# Mutational analysis of a minibinder against a Thermus carboxypeptidase regulatory-like domain-containing protein

A site built from strands and proline-containing loops posed a mixed chemical problem. Nonpolar patches lay among threonines, amides, arginines and exposed backbone groups, so a binder had to cover hydrophobic surface while compensating polar groups for the water they lost. This site belonged to the target, a carboxypeptidase regulatory-like domain-containing protein from Thermus.

Target sequence: MKKLLALALGVALGLAQAPSPEALKGLGPEETLALAKRWREEGQRVVSYVTPEAFFFEFPDGRKAQVALKDRFLLAVAPYVNRTHPCQVHYFSSCTGELQGEVLEVRVLEGEKEVIKTQVKTGKDGFFELWLPRNRRYTLEVRRGDLLATGPITTFRNSPTCLTTFRLRAP

Starting 70-residue minibinder: MRELTPKEKIDFYYMIQGYKENYQMMKDAGLLNNPNYQEMLDFYRDYMKENKPLFKFYFPEFDIDKILAL

Computed backbone of the complex, before any changes:
């Protein structure tokens, strides 16, 4: 009985394996995003963040890795109702928003042109993510029922990858 | 002066540059008086203003007083 219990614990520990640079090898930006968010949800000891140019990872054993975004921009957004925090560079490993697991309606406009209209769900971290072309200016609209947040977004080399300024409120 | 966290070091550096670029882009587009854009700019300006001693100490290569006066 004790030997079988030890084997079950060994299998469970195997499922919670430490993050490594090898897990990032050959991943594109979308797979890298998914992995960074998964490691956050698993409580893994990895520091991970995204700039306009790349993902960056710092592993528990001191190794580092990065994955280039190339011609795309990743924007992480945490809409809020009551409270927010200052944020410029999005840390998958530590940034936390108020509205976790919430379904939202999202529109992105370039001038009058609607370039994105979709439904998203915020993660356990309170964020949703958008993939956008680089070097553009857009209007972002986020809606939850009767509440709306709207404002500018940009995808330049010094634009925030972490947006925490979108307050949902009655129009 | 307290030490900045690793996230704060990165945030402060990019926030200074990003504020300048966002301000200039909004000005060029005629959007500085739009309440939604003004609210966004005010959020970052107010944060940098509240933490001005840290910005001045750790990022003296930027003229934070000039940036806050925009």

All structures were computed, and outcomes reflect predictions about the interface rather than affinity measurements.

Initially, binder helix 1 ran from target Y49, Q88, V89 and Y91 toward N158 and P152, while helix 2 met target P86, P152, T165 and R169. Each trial mutated the template, meaning the best design so far, and was compared with it.

## Trial 1: D11L

D11L, in helix 1, was predicted to destabilize the complex severely. Binder D11 had packed against target Q88 and hydrogen-bonded to the backbone of Q88 and V89. The mutant could not be placed reliably. Leucine is close to aspartate in size but cannot form side-chain hydrogen bonds, which suggested that a polar anchor had been removed.

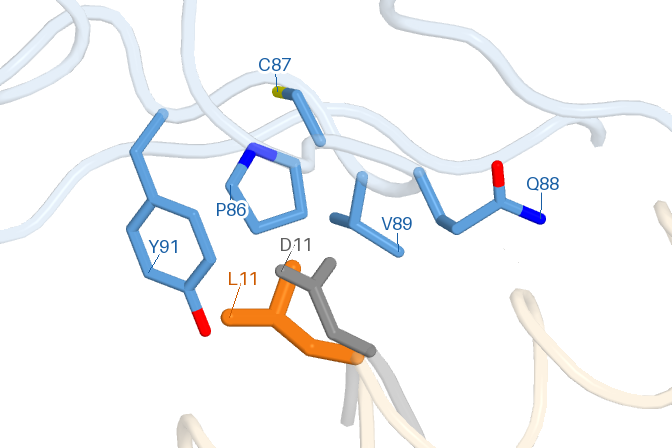
D11L beside target P86, C87, Q88, V89 and Y91, with the old side chain in gray, the new one in orange and target residues in blue. Only one of the repeated predictions is pictured each time, with dashes for its possible hydrogen bonds; the text goes by what most predictions agree on, which may be fewer bonds.

## Trial 2: K7Q

Predicted affinity was higher with K7Q in helix 1. Binder K7 had hydrogen-bonded to the backbone of target V89; glutamine bonded to S94 instead and still rested against Y91. A neutral amide, able to donate and accept hydrogen bonds, may have suited this loop better than a charged amine. The gain came although binder Y14 lost its contacts with target Q88 and binder Q17 loosened from target N158. K7Q entered the template.

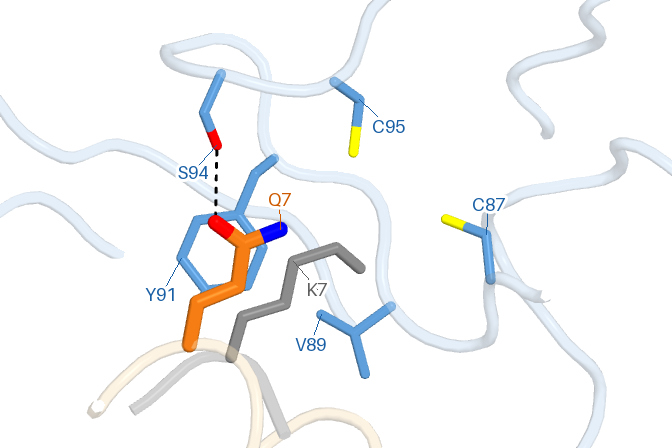
K7Q with target C87, V89, Y91, S94 and C95.

## Trial 3: I10R

The helix 1 mutation I10R lowered predicted affinity and was not retained. Like isoleucine, binder R10 lay against target Y49 and V89, and it added hydrogen bonds to Y49 and Y91. Packing also increased elsewhere, including between binder Y14 and target Q88. These contacts did not explain the decline.

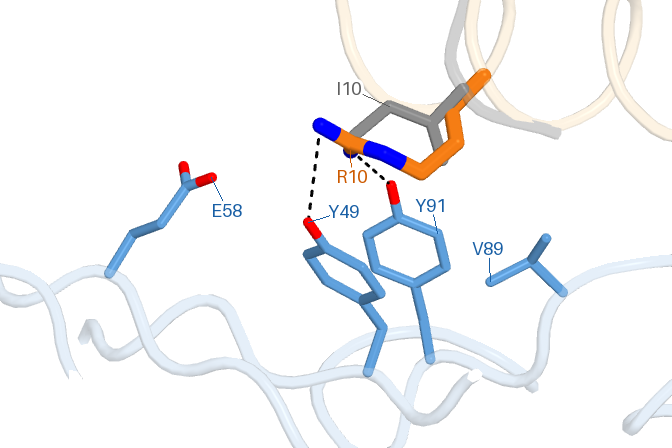
I10R with target Y49, E58, V89 and Y91.

## Trial 4: Q17K

Q17K, further along helix 1, was predicted to destabilize the complex. Binder Q17 had only grazed target N158, whereas lysine formed a hydrogen bond with it. The new bond may not have repaid the cost of restraining and partly desolvating a flexible, charged side chain. The template kept Q17.

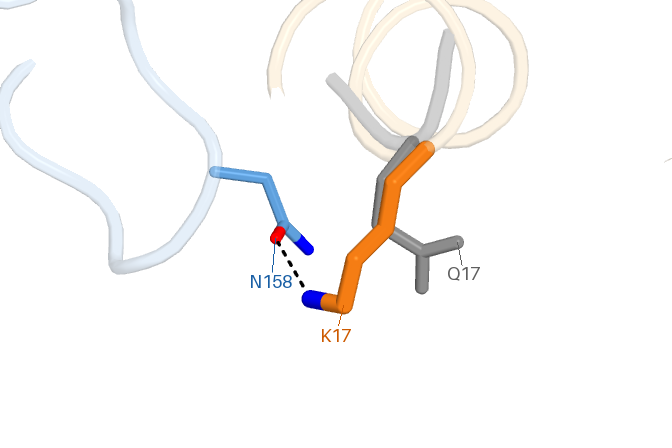
Q17K with target N158.

## Trial 5: I10F

With I10F, predicted affinity was far lower. Binder I10 had sat against target Y49 and V89, and no dependable arrangement emerged for the mutant. Because the long but flexible arginine had fitted there, the rigid ring's shape was a more plausible obstacle than size alone.

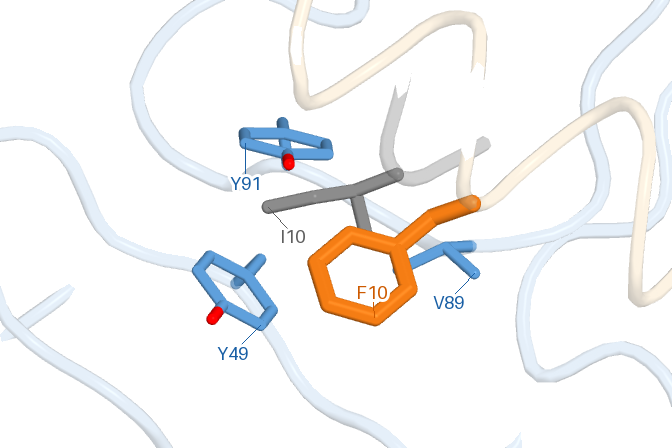
I10F with target Y49, V89 and Y91.

## Trial 6: G18W

G18W in helix 1 left predicted affinity essentially unchanged, and the template kept glycine. Binder G18 had made marginal contact with target Q88 and N158, while tryptophan reached Q88 and P160. Binder F43 and Y44 gained packing on the target loop spanning H85 to Q88, but binder M40 left target P152. The gains and the loss may have cancelled.

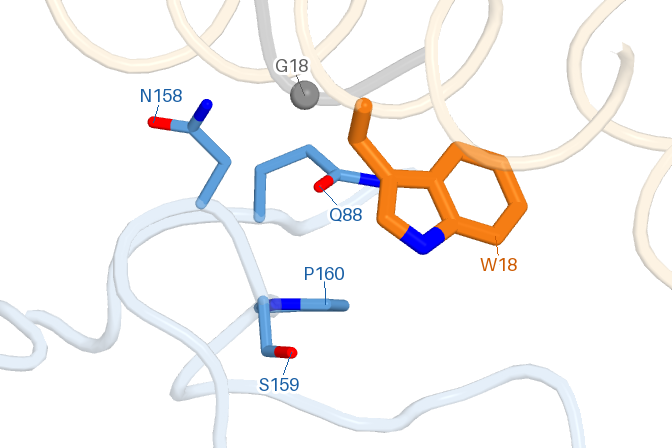
G18W with target Q88, N158, S159 and P160.

## Trial 7: L31F and Y44D

Together, L31F and Y44D were predicted to destabilize the complex strongly. Binder L31, in a loop, had contacted target R137. Binder Y44, in helix 2, had lain against target P160 and hydrogen-bonded to the C87 backbone. Aspartate would probably be too short to do both, but the mutant had no reliable bound structure and neither mutation was tested alone.

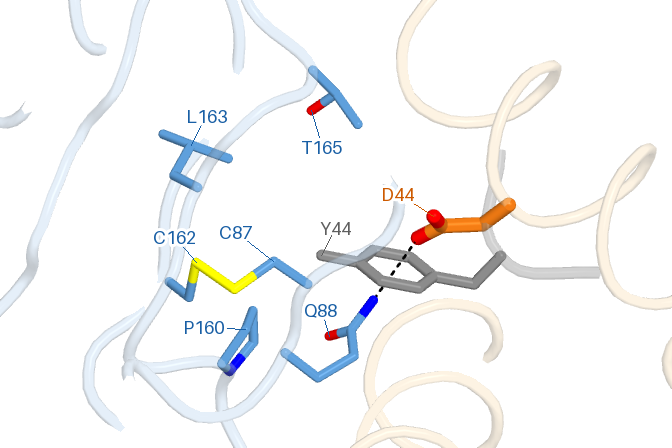
Y44D with target C87, Q88, P160, C162, L163 and T165.

## Trial 8: Q7G and E21D

Combining Q7G and E21D in helix 1 gave a much lower predicted affinity, and the binding geometry became uncertain. Binder Q7 had engaged target Y91 and S94, while binder E21 had formed a salt bridge with target R157 and a hydrogen bond with N158. Glycine removes a side chain, aspartate shortens the acid's reach, and both favor helices less than the residues they replaced. Either mutation could have been responsible.

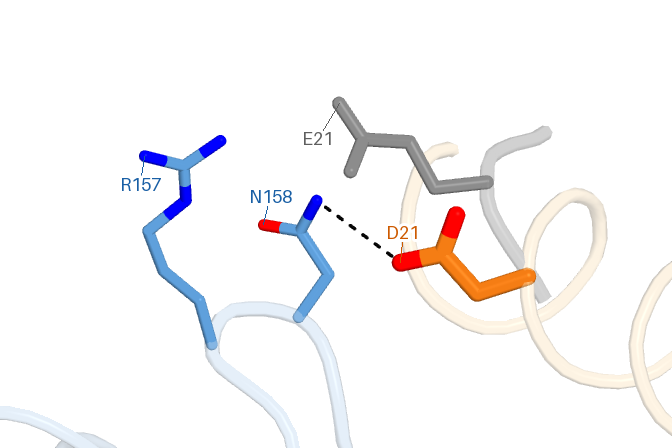
E21D with target R157 and N158.

## Trial 9: L31I

The loop mutation L31I reduced predicted affinity. Binder L31 had leaned on target R137, but isoleucine made no persistent contact with the target. Since the residues are isomers, the position of the branch probably mattered more than hydrophobicity. Leucine stayed in the template.

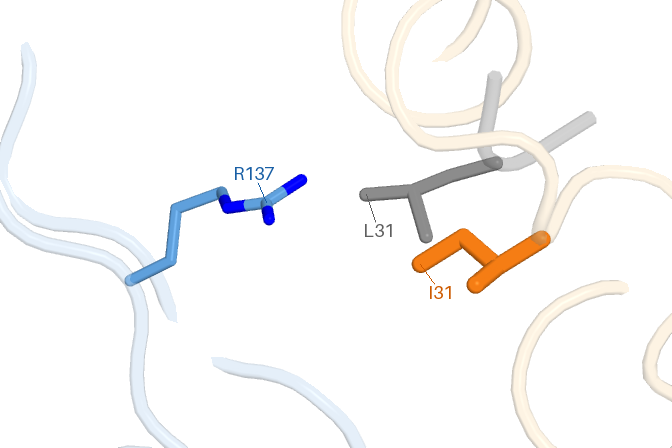
L31I with target R137.

## Trial 10: M15H and Y47I

M15H in helix 1, paired with Y47I in helix 2, was predicted to destabilize the complex greatly. Binder M15 and Y47 had covered target Q88 and P86, respectively, and the mutant yielded no trustworthy placement. Both mutations may have disturbed packing around the same target loop, although their effects could not be separated.

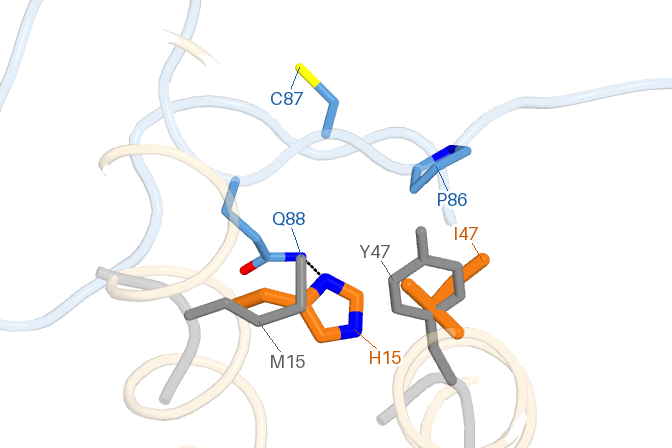
M15H and Y47I with target P86, C87 and Q88.

## Trial 11: P6R and Y37H

Predicted affinity fell sharply with P6R in helix 1 and Y37H in helix 2. Binder P6 had scarcely reached target Y91, whereas binder Y37 had packed against target P152. Histidine may cover proline less well than tyrosine does, but without a reliable model or single mutants the cause remained open.

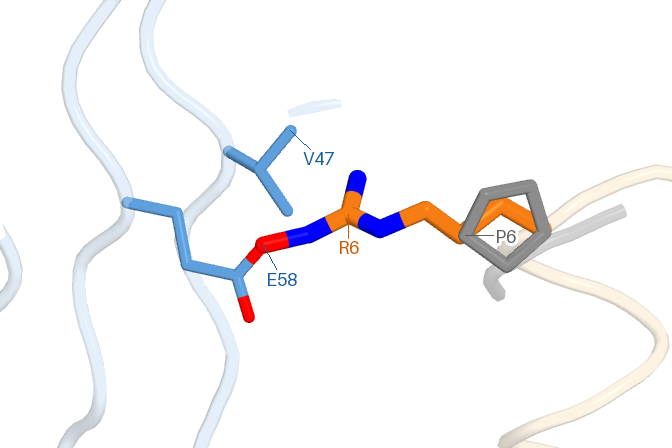
P6R with target V47 and E58.

## Trial 12: I10R and G18W

Introduced together, I10R and G18W were predicted to stabilize the complex, and both joined the template. Binder R10 again kept the packing on target Y49 and V89 and added hydrogen bonds to Y49 and Y91. Binder W18 replaced glycine's glancing contacts with packing on target Q88 and P160, and binder Y44 gained contact with target P86 and T165.

Alone, I10R had been unfavorable and G18W neutral, so the benefit depended on the combination. Their direct contacts matched those of the single mutants and did not reveal why.

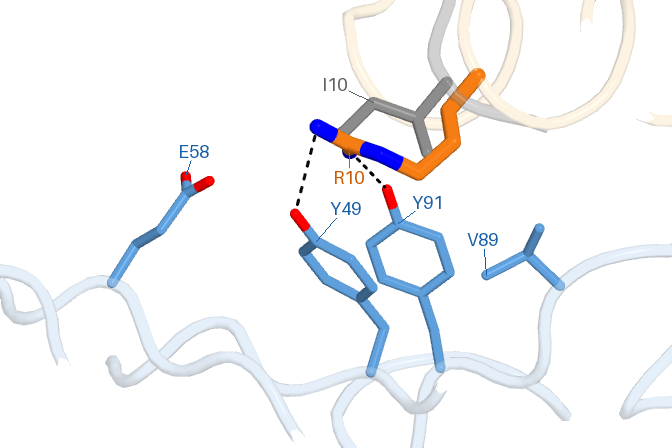
I10R in the double mutant, with target Y49, E58, V89 and Y91.

## Trial 13: Q7S

Q7S made predicted affinity much lower. Binder S7 still touched target Y91 but lacked glutamine's hydrogen bond to target S94. Serine was probably too short to span the gap. Together with K7Q, this suggested that the position rewarded a neutral polar group with sufficient reach.

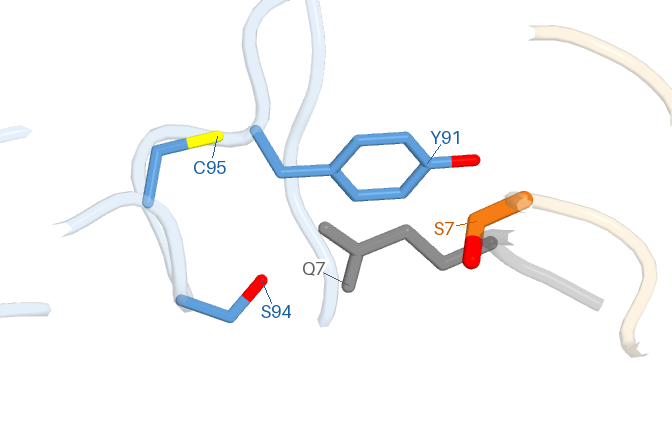
Q7S with target Y91, S94 and C95.

## Trial 14: N22I

N22I, in helix 1, was predicted to stabilize the complex substantially and was carried forward. Binder N22 had made no lasting target contact, whereas isoleucine settled against P152 in a target strand. Covering the proline ring with an aliphatic side chain plausibly improved hydrophobic burial.

Wider rearrangements may also have contributed. Binder Y14 gained packing on target P52, N158 and S159. Meanwhile, binder E21 lost its hydrogen bond to target N158, and binder Y44 lost its contacts with target P86 and the C87 backbone.

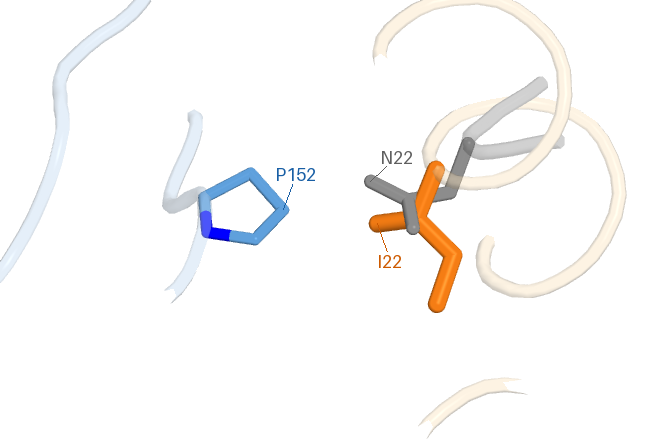
N22I with target P152, the old binder superimposed on the new pose.

## Trial 15: D11A and E21R

The pair D11A and E21R lowered predicted affinity by a large margin. Binder A11 only brushed target Q88, losing aspartate's hydrogen bonds to the Q88 and V89 backbone. Binder E21 had by now formed a salt bridge with target R137; arginine instead lay against target F156 and N158 and hydrogen-bonded to the latter. Binder R10 also lost its bond to target Y49. Removing either acid could have outweighed the new contacts.

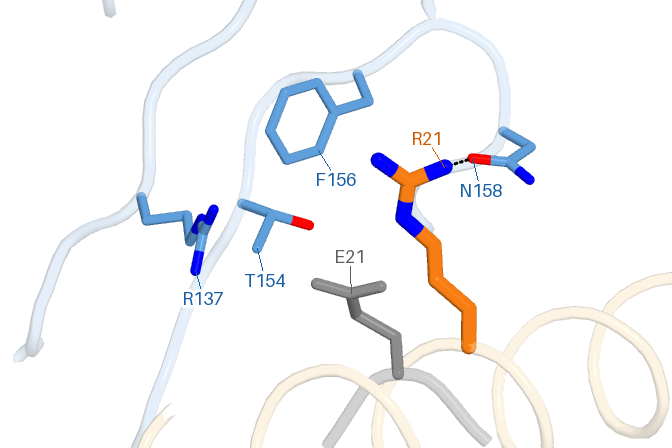
E21R with target R137, T154, F156 and N158.

## Trial 16: F43Q

In helix 2, F43Q was predicted to destabilize the complex severely. Binder F43 had spread across target T84, H85, P86 and T165. Glutamine kept only the T165 packing, while hydrogen-bonding to target Y80 and the T165 backbone. Binder Y14 also lost packing on target P52, V89 and N158. The added polar bonds apparently could not replace the ring's broad coverage.

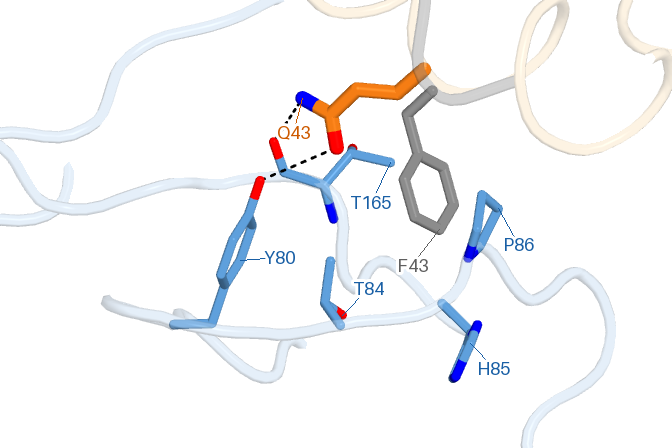
F43Q with target Y80, T84, H85, P86 and T165.

## Trial 17: W18G

Predicted affinity was lower after the reversion W18G, so tryptophan was retained. In this template, binder W18 had covered target P152, I153, T154, P160 and L163, whereas glycine only skimmed N158 and P160. Binder Y13 gained a hydrogen bond to target N158, but binder Q17 lost its own. A ring that had been neutral when first tried now appeared to supply useful packing.

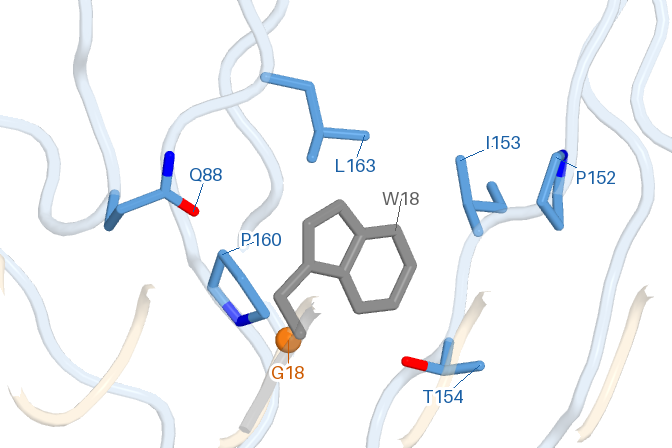
W18G with target Q88, P152, I153, T154, P160 and L163.

## The design carrying K7Q, I10R, G18W and N22I

The best design arose in trial 14. Its interface was modelled with confidence, and its predicted affinity was far higher than that of the starting binder.

Final sequence: MRELTPQEKRDFYYMIQWYKEIYQMMKDAGLLNNPNYQEMLDFYRDYMKENKPLFKFYFPEFDIDKILAL

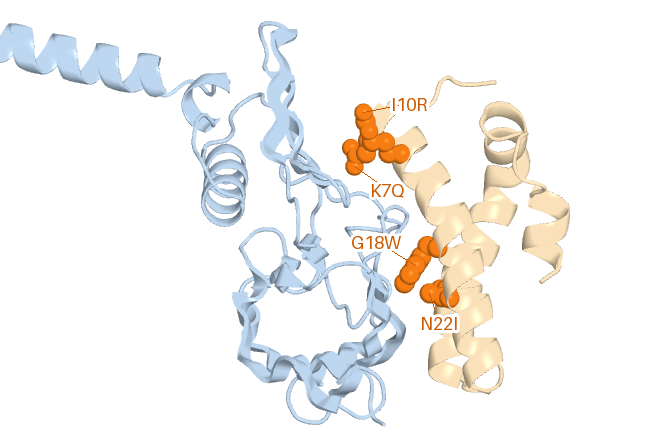
The final complex, with the target in pale blue, the binder in pale orange and side chains that differ from the start as orange spheres.

## What the predictions favored

Near the start of helix 1, the predictions favored polar side chains of suitable reach. Binder D11 hydrogen-bonded to the backbone of target Q88 and V89. Glutamine was preferred at binder position 7, against target Y91, although its bond to S94 was absent from the final model. Binder R10 engaged target Y49 and Y91 but helped only in combination with binder W18.

Further along, the predictions favored nonpolar coverage: a large aromatic at binder position 18, between target P152 and P160, and an aliphatic residue at binder position 22, against P152. On helix 2, they favored the ring of binder F43 over target T84 to P86 and T165. Binder Y14, Y37, Y44 and Y47 added aromatic packing, binder E21 paired with target R137, and binder E39 paired with target R167 and R169, though none of these was tested in isolation.

The models argued against leucine at binder position 11, phenylalanine at 10, serine at 7, lysine at 17, isoleucine at 31 and glutamine at 43. An added hydrogen bond did not by itself raise predicted affinity, particularly when it displaced aromatic packing.